# Designing a minibinder against a TonB C-terminal domain

The target is a TonB C-terminal domain-containing protein from unclassified Acidobacteriota.

Target sequence: MQLDVSNFCCPEYIEQMVTLIQRNWQQNQGIRGSTVMKFTITRGGSIQGVMLERPSGFLALDLAAERALLITRLPELPPQFPNPTLTVNITFDYR

Starting binder sequence: DEKIKFLEEALKKGNKKYIKLQNKKYEEMSEEEQKELEALAEFLIKKFNISEEEIEKMAEKASGRKPESEEEYKQGFIYHMMYELLRNQ

This is the structural model for those sequences.
Amino acid sequence: MQLDVSNFCCPEYIEQMVTLIQRNWQQNQGIRGSTVMKFTITRGGSIQGVMLERPSGFLALDLAAERALLITRLPELPPQFPNPTLTVNITFDYR
Amino acid sequence: DEKIKFLEEALKKGNKKYIKLQNKKYEEMSEEEQKELEALAEFLIKKFNISEEEIEKMAEKASGRKPESEEEYKQGFIYHMMYELLRNQ
Repeated sequence: MQLDVSNFCCPEYIEQMVTLIQRNWQQNQGIRGSTVMKFTITRGGSIQGVMLERPSGFLALDLAAERALLITRLPELPPQFPNPTLTVNITFDYR
Repeated sequence: DEKIKFLEEALKKGNKKYIKLQNKKYEEMSEEEQKELEALAEFLIKKFNISEEEIEKMAEKASGRKPESEEEYKQGFIYHMMYELLRNQ
């Protein structure tokens, strides 16, 4: 699992995010592939605007990636982050 | 029309038939399954007045490029249609 964020202030927040999303991600689907999702994190840590940025070609993989995001609760954005929201791409790699 | 109504009702009830299709590529589906999805796609296009431009955009997202054939165009739209229908379960 890999997040695409450039020049983000707060690497500890990124580590927390990856850990939390991975806990809810059903990686073992019996199909190899890669899904890229885009989503937006509010100041309060809610995930919004979940979008299929790059399909894997298998609906099961894309749906598992989305479900992982929809059921994940994140910490509040760090106070030093200047914007009200953070929009990121995340790559789910299925082995 | 009657087949389309059955499909619509099945989707509202979370029909396991369409859930099983999420593990198959379109080429791997039976002729009968493909025809059912094509009928559903046609129904949804008419019901929601989906434009040709929207259909092309969906197909382009699925392949990463503009569709070069009718088959590619159709498959891309069906992919995104199924994604949208299944994600709401």

All structures and binding effects here are computational predictions, with nothing measured.

## 1. Q22F

Q: Gln22, in the binder's second helix, rests against target Leu59 and Ala60 and forms backbone-to-backbone hydrogen bonds with them. Is Q22F predicted to bind better or worse than the starting design?

A: Worse. The mutant cannot be placed reliably on the target. Phenylalanine keeps the same backbone groups, but its ring may obstruct the close approach they need. The starting design remains the current lead.

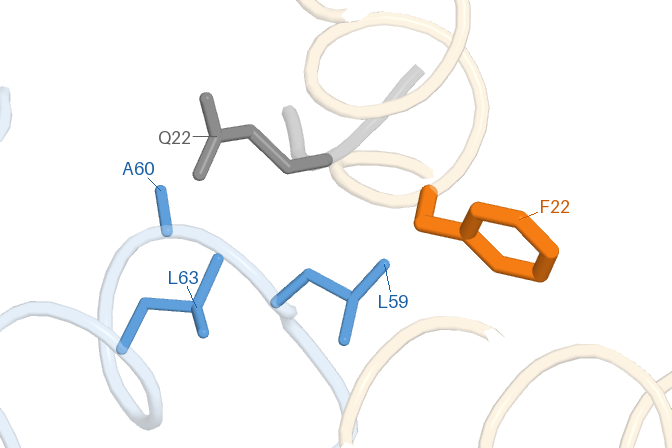
Q22F near target Leu59, Ala60 and Leu63, with the old side chain gray, the new one orange and target residues blue. Only one of the repeated predictions is pictured each time, with dashes for its possible hydrogen bonds; a bond that most other predictions lack is treated as absent in the text.

## 2. K25P

Q: Binder Lys25 sits in a loop and lies against target Phe58. Would K25P likely compromise the binder's hold?

A: Yes, the predicted hold is far weaker, and no dependable binding arrangement emerges. Lysine's long hydrocarbon stem can cover an aromatic ring, whereas proline has little reach and may also distort the loop.

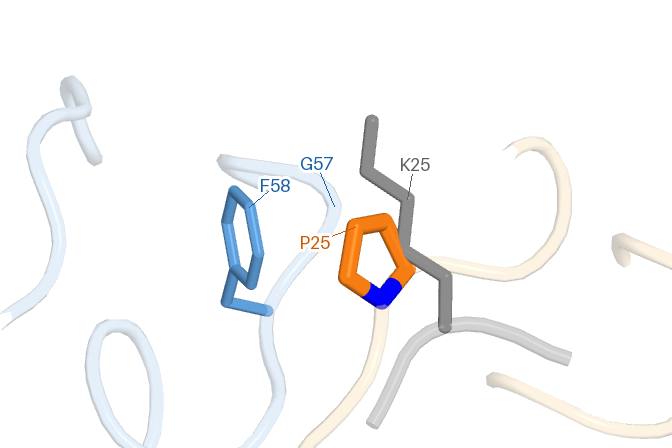
K25P beside target Gly57 and Phe58.

## 3. K61P

Q: Lys61, in the binder's fourth helix, grazes target Met51, Leu52 and Pro55. What affinity change is expected for K61P?

A: A large predicted decrease, with the binder's position left uncertain. Such light contacts hardly explain the loss. Proline lacks the backbone NH that a helix uses for hydrogen bonding, so it may disturb the binder's own structure.

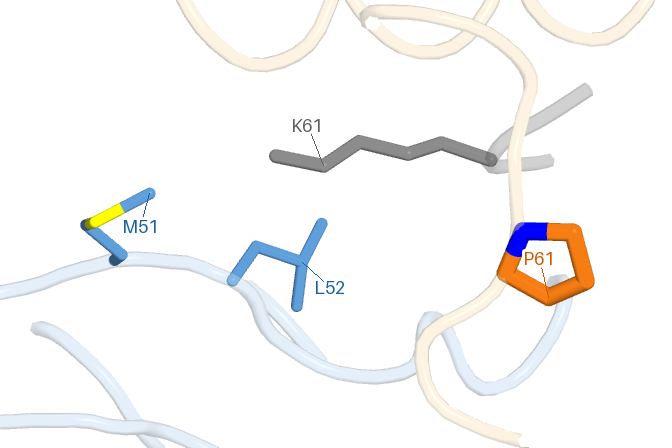
K61P near target Met51 and Leu52.

## 4. K25L+L86M

Q: Binder Lys25 contacts target Phe58, while Leu86, in the binder's fifth helix, meets target Leu63. Would you expect K25L+L86M to help the binder engage?

A: No, it should hinder engagement greatly, and the modelled complex is unreliable. Leucine shortens position 25 and removes its charge, while methionine makes position 86 more flexible. This mutant alone cannot separate those effects.

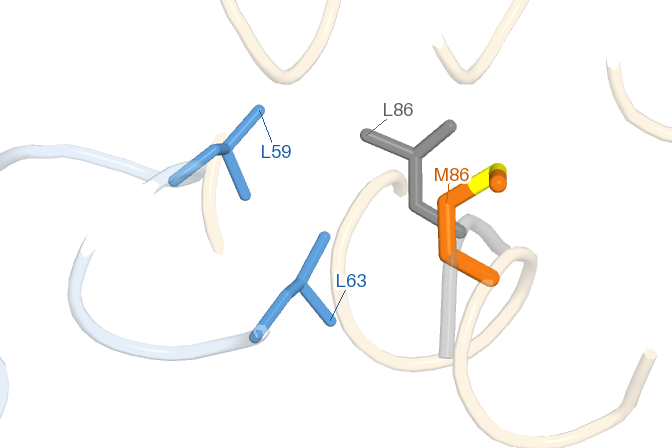
The L86M substitution beside target Leu59 and Leu63.

## 5. Y79W+Q89A

Q: Tyr79, in the binder's fifth helix, nestles against target Pro55, Gly57, Phe58 and Leu59, hydrogen-bonding to Asp62 and the backbone of Gly57 and Phe58. The binder's terminal Gln89 makes no lasting contact. With Y79W+Q89A, is binding predicted to drop?

A: Yes, sharply, and no convincing complex forms in the model. Tryptophan is bulkier and lacks tyrosine's hydroxyl, making Y79W the likelier cause, though the pairing leaves that unproven.

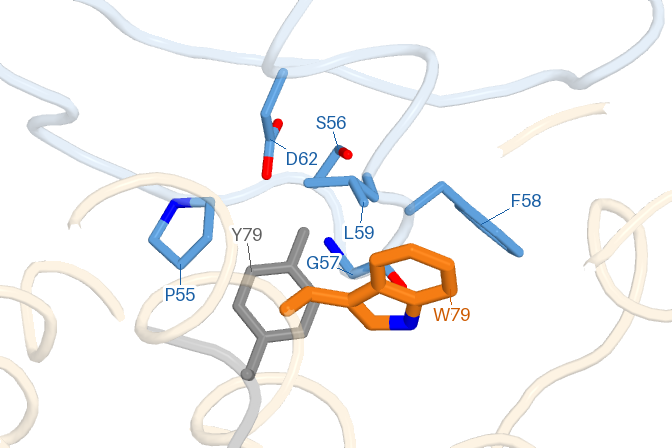
Y79W beside the target's Pro55–Leu59 stretch and Asp62.

## 6. A62G

Q: Ala62, in the binder's fourth helix, only brushes target Pro55. Is A62G predicted to bind better or worse than the current lead?

A: Far better. Gly62 still only brushes Pro55, so the contacts do not explain the gain. Glycine usually costs a helix stability, but losing the methyl group may let the binder settle more comfortably against this target loop. A62G becomes the current lead.

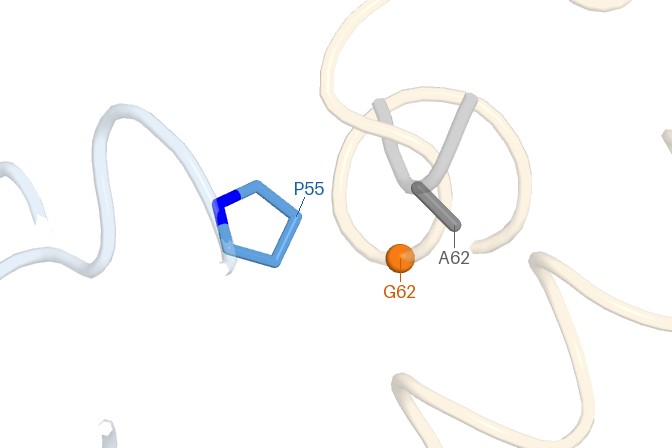
A62G next to target Pro55.

## 7. K24F+K61V

Q: The binder's loop residue Lys24 skims target Gly57 and Phe58, and its helical Lys61 now skims only Pro55. Would K24F+K61V likely compromise the hold?

A: Yes, the predicted loss is large. Phe24 grazes Gly57, Val61 grazes Leu52 and Pro55, and binder Met82 loses its packing against target Leu59. Neither hydrophobic replacement gains a substantial contact, and either might shift the binder, so the A62G design stays.

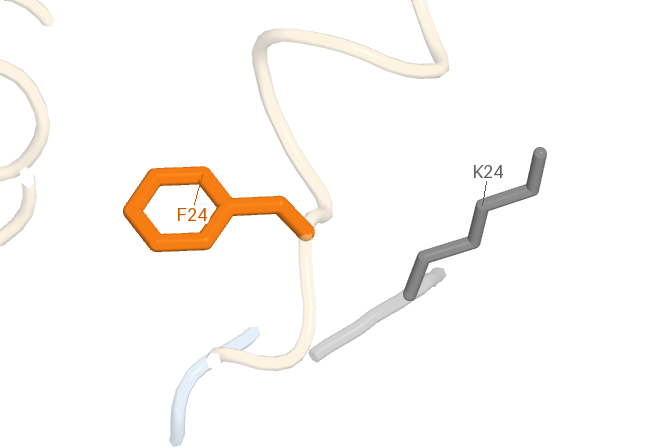
K24F, with the old binder overlaid on the new pose and no target residue close enough to draw.

## 8. G14E

Q: Gly14 lies in a binder loop with no persistent target contact. What is the expected affinity change for G14E?

A: None to speak of is predicted. Glu14 also stays clear of the target. Binder Leu86 picks up a contact with target Leu59, but without evident benefit, and the substitution is not kept.

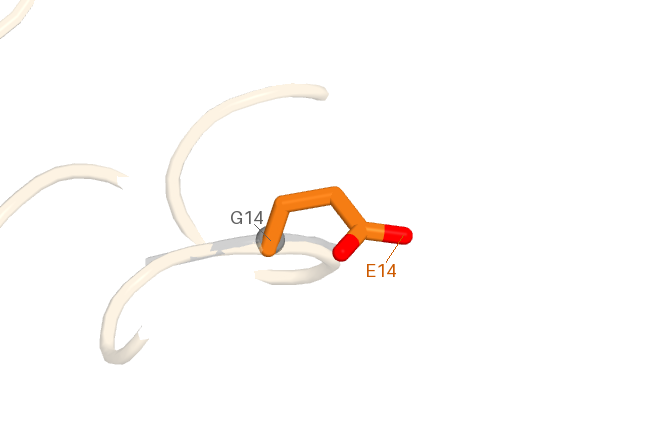
G14E, with no target residue near enough to show.

## 9. M29R

Q: Met29, another binder loop residue, has no regular contact with the target. Would you expect M29R to help engagement?

A: No, predicted engagement is about the same. Arg29 finds no target partner either, which probably explains why the added charge matters so little. The current lead keeps methionine.

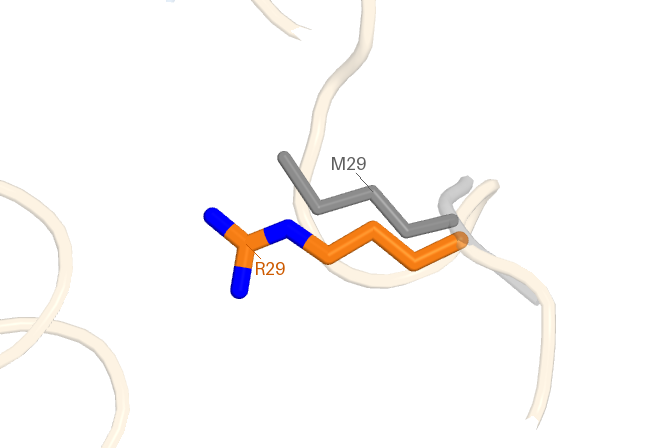
M29R, with no target residue within drawing range.

## 10. E70K

Q: Glu70 belongs to the binder's fifth helix but does not consistently touch the target. If E70K reverses its charge, is binding predicted to drop?

A: No, it is predicted to stay roughly level. Lys70 likewise makes no lasting contact, so this part of the helix seems to tolerate either charge. The current lead is unchanged.

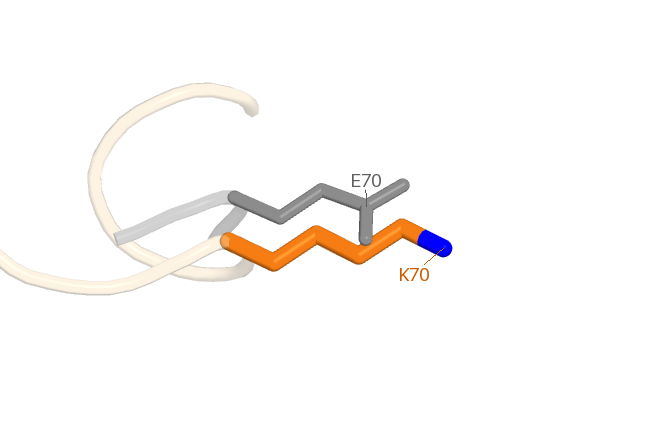
E70K, with no target residue close enough to appear.

## 11. R87Q

Q: Arg87, late in the binder's fifth helix, lies against target Glu66 and forms a salt bridge with it. Is R87Q predicted to bind better or worse than the current lead?

A: Far worse. Gln87 hydrogen-bonds to Glu66, but the packing and salt bridge are gone. A shorter, neutral amide apparently cannot replace arginine's reach and positive charge opposite this carboxylate.

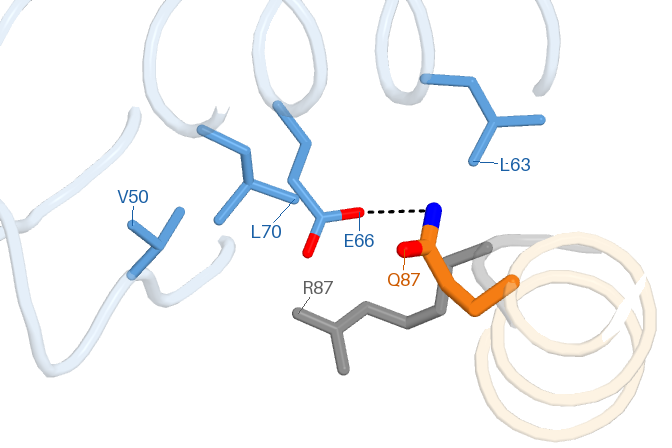
R87Q with target Val50, Leu63, Glu66 and Leu70.

## 12. F6E+L86M

Q: Phe6, in the binder's first helix, makes no sustained target contact, while binder Leu86 sits against target Leu63. Would F6E+L86M likely compromise the hold?

A: Unlikely; the hold is predicted to tighten. Glu6 stays off the target, Met86 keeps the Leu63 contact, and binder Gln22 now reaches Leu63 too. Flexible methionine may fit this hydrophobic surface better, although neither substitution is tested alone. Its presence here also points to K25L as the likelier problem in mutant 4. Both substitutions join A62G in the current lead.

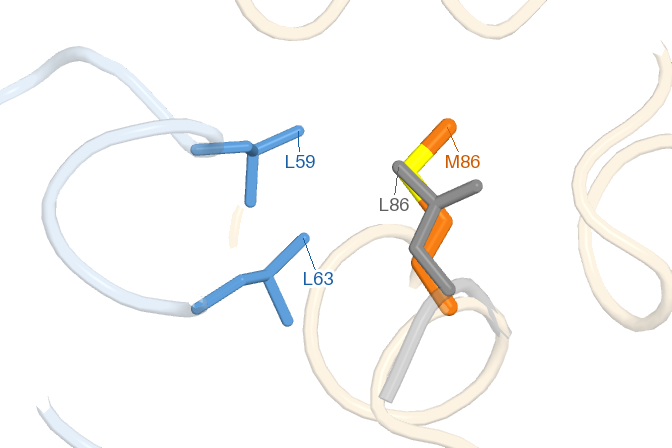
L86M alongside target Leu59 and Leu63.

## 13. Q22W

Q: Binder Gln22 now contacts target Leu59, Ala60 and Leu63, retaining its backbone hydrogen bonds to Leu59 and Ala60. What affinity change is expected for Q22W?

A: A large predicted decrease. Trp22 keeps the packing and backbone bond with Leu59 but loses Ala60 and Leu63. As with phenylalanine, a bulky ring probably prevents a snug approach to the start of this target helix.

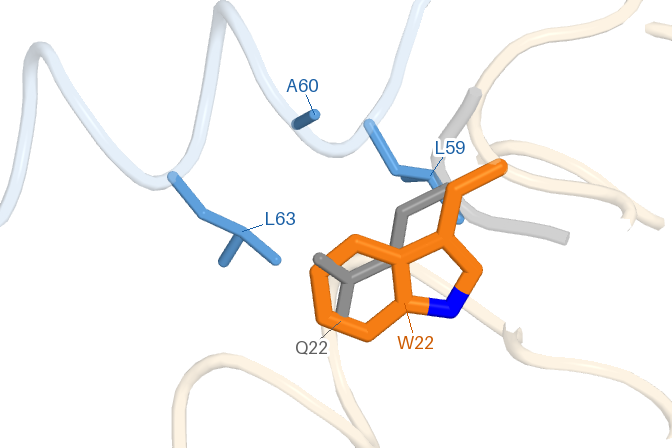
Q22W against target Leu59, Ala60 and Leu63.

## 14. Y83M

Q: Tyr83, in the binder's fifth helix, lies against target Leu52, Leu59, Asp62 and Leu63 and hydrogen-bonds to Glu66. Would you expect Y83M to help engagement?

A: No, it should hinder engagement severely, and the model finds no trustworthy placement. Methionine is hydrophobic, but it offers neither a broad ring for the leucines nor a hydroxyl for Glu66. Both features may matter.

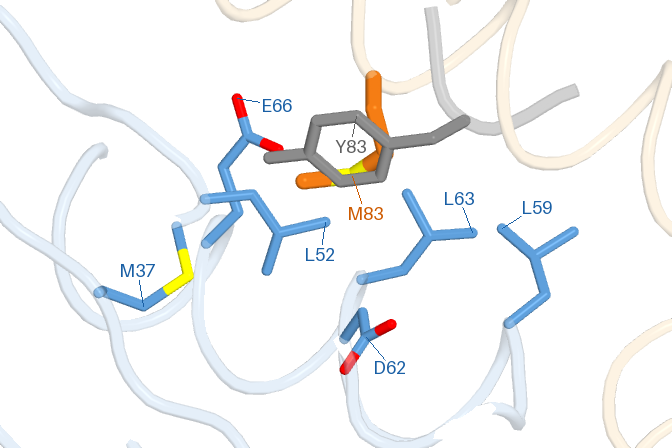
Y83M among target Met37, Leu52, Leu59, Asp62, Leu63 and Glu66.

## 15. Y79N+Y83K

Q: Binder Tyr79 contacts target Pro55, Gly57 and Leu59, hydrogen-bonding to Asp62 and the Gly57–Leu59 backbone. Binder Tyr83 spans the neighboring leucines and bonds to Glu66. With Y79N+Y83K, is binding predicted to drop?

A: Yes, steeply, leaving the bound arrangement in doubt. Asparagine can hydrogen-bond and lysine could pair with an acid, but neither supplies an aromatic face. Losing that packing is a plausible cause, though each substitution's share is unknown.

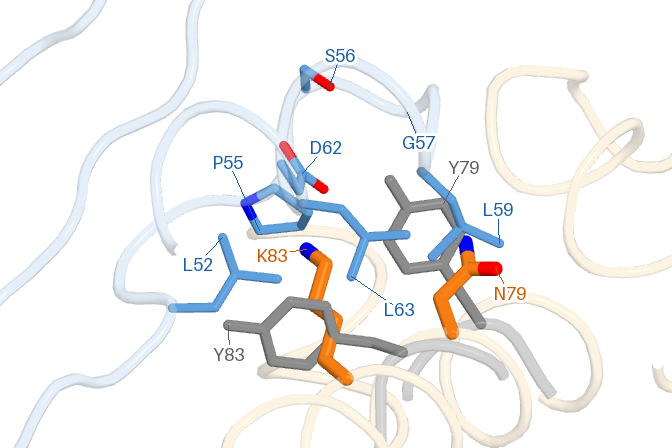
Y79N+Y83K overlaid on the earlier design's pose, near target Leu52, Pro55, Gly57, Leu59, Asp62 and Leu63.

## 16. Y83T

Q: Binder Tyr83 combines contacts to target Leu52, Leu59, Asp62 and Leu63 with a hydrogen bond to Glu66. Is Y83T, which retains a hydroxyl, predicted to bind better or worse than the current lead?

A: Far worse, with no credible docking arrangement. Threonine holds its hydroxyl close to the backbone, probably out of reach of Glu66, and is too small to cover the same surface. Its branched shape also suits helices poorly.

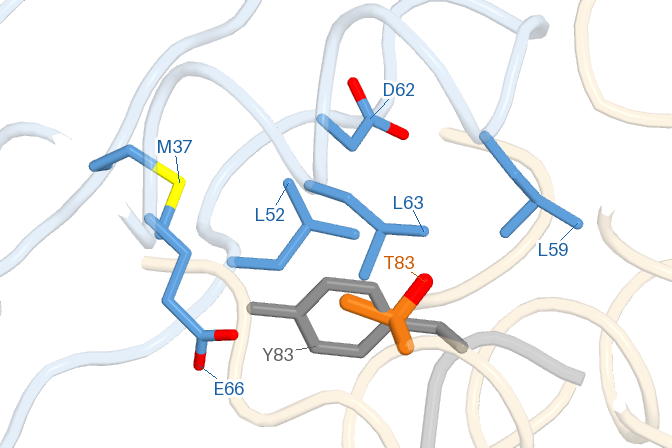
Y83T overlaid on the earlier design's pose, with target Met37, Leu52, Leu59, Asp62, Leu63 and Glu66.

## 17. K25Q+R87E

Q: Binder Lys25 leans on target Phe58. In the current lead, binder Arg87 both salt-bridges to target Glu66 and hydrogen-bonds to the Val50 backbone. Would K25Q+R87E likely compromise the hold?

A: Yes, the predicted hold weakens greatly, and the binder's placement is unresolved. Glu87 would face another negative charge and could not donate a hydrogen bond to the backbone. Gln25 may also cover Phe58 less well, so the loss cannot be assigned to either alone.

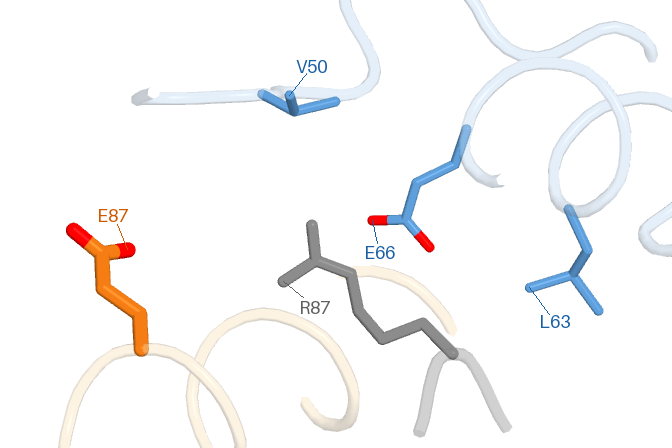
R87E overlaid on the earlier design's pose, beside target Val50, Leu63 and Glu66.

## 18. K24R

Q: Binder Lys24 makes only glancing contact with target Gly57 and Phe58 from its loop. What affinity change is expected for the charge-preserving K24R?

A: A large predicted decrease. Arg24 has no stable target contact, and binder Gln22 loses its backbone bonds to Leu59 and Ala60 along with its packing against Leu59. A larger end group at position 24, also present in the phenylalanine mutant, may shift how this segment sits.

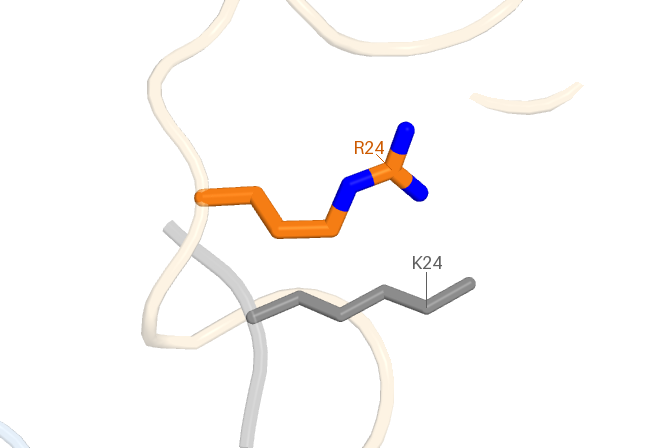
K24R, with the old binder overlaid on the new pose and no target residue near enough to draw.

## 19. S63V+R87D

Q: Ser63, in the binder's fourth helix, lightly touches target Pro55, while binder Arg87 engages target Glu66 and the Val50 backbone. Would you expect S63V+R87D to help engagement?

A: No, predicted engagement is much poorer, and no reliable complex emerges. Aspartate is short and likely repelled by Glu66, consistent with the other losses on replacing arginine. Valine might also crowd Pro55, but its contribution is not isolated.

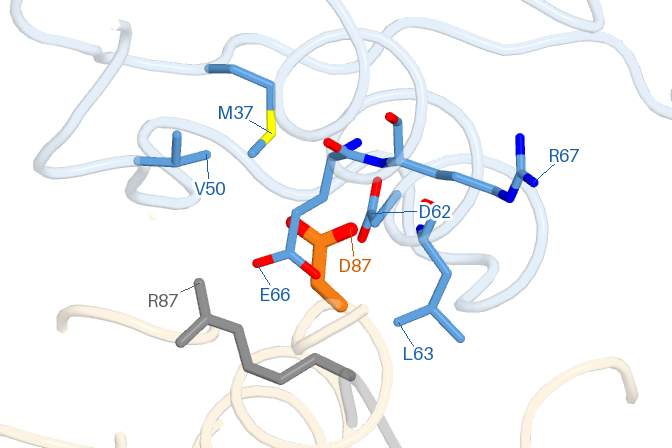
R87D overlaid on the earlier design's pose, near target Val50, Asp62, Leu63, Glu66 and Arg67.

## The best design and what the target wants

The best design is mutant 12, carrying F6E+A62G+L86M. It is predicted to bind far better than the starting design, with a confidently modelled interface.

Final binder sequence: DEKIKELEEALKKGNKKYIKLQNKKYEEMSEEEQKELEALAEFLIKKFNISEEEIEKMAEKGSGRKPESEEEYKQGFIYHMMYELMRNQ

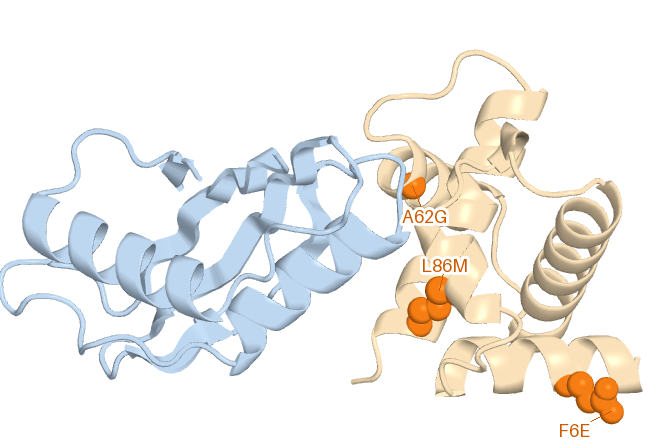
The final complex, with the target pale blue, the binder pale orange and side chains that differ from the start as orange spheres.

The predictions favor a binder whose fifth helix combines hydrophobic packing with polar bonds. Tyrosine suits position 79, where it meets the target's Pro55–Leu59 stretch and Asp62, and position 83, where it covers target Leu52, Leu59 and Leu63 while reaching Glu66. Position 87 favors arginine, long and positive, for target Glu66 and the Val50 backbone. Hydrophobic Met82 and Met86 meet target Leu59 and Leu63 respectively, though the benefit of Met86 is seen only together with Glu6.

Elsewhere on the binder, the predictions favor slender Gln22, with its backbone bonded to target Leu59 and Ala60, and the original lysines at 24 and 25 near target Phe58. Binder Asn23 adds a contact with target Ile31. Glycine at binder position 62, beside target Pro55, gives the clearest predicted gain from a single substitution.

The predictions argue against aromatic bulk at binder position 22, even a conservative swap at 24, proline at 25 or 61, replacing Tyr79 or Tyr83, and neutral or acidic residues at 87. The substitutions tried at 14, 29 and 70, away from the target, make little predicted difference.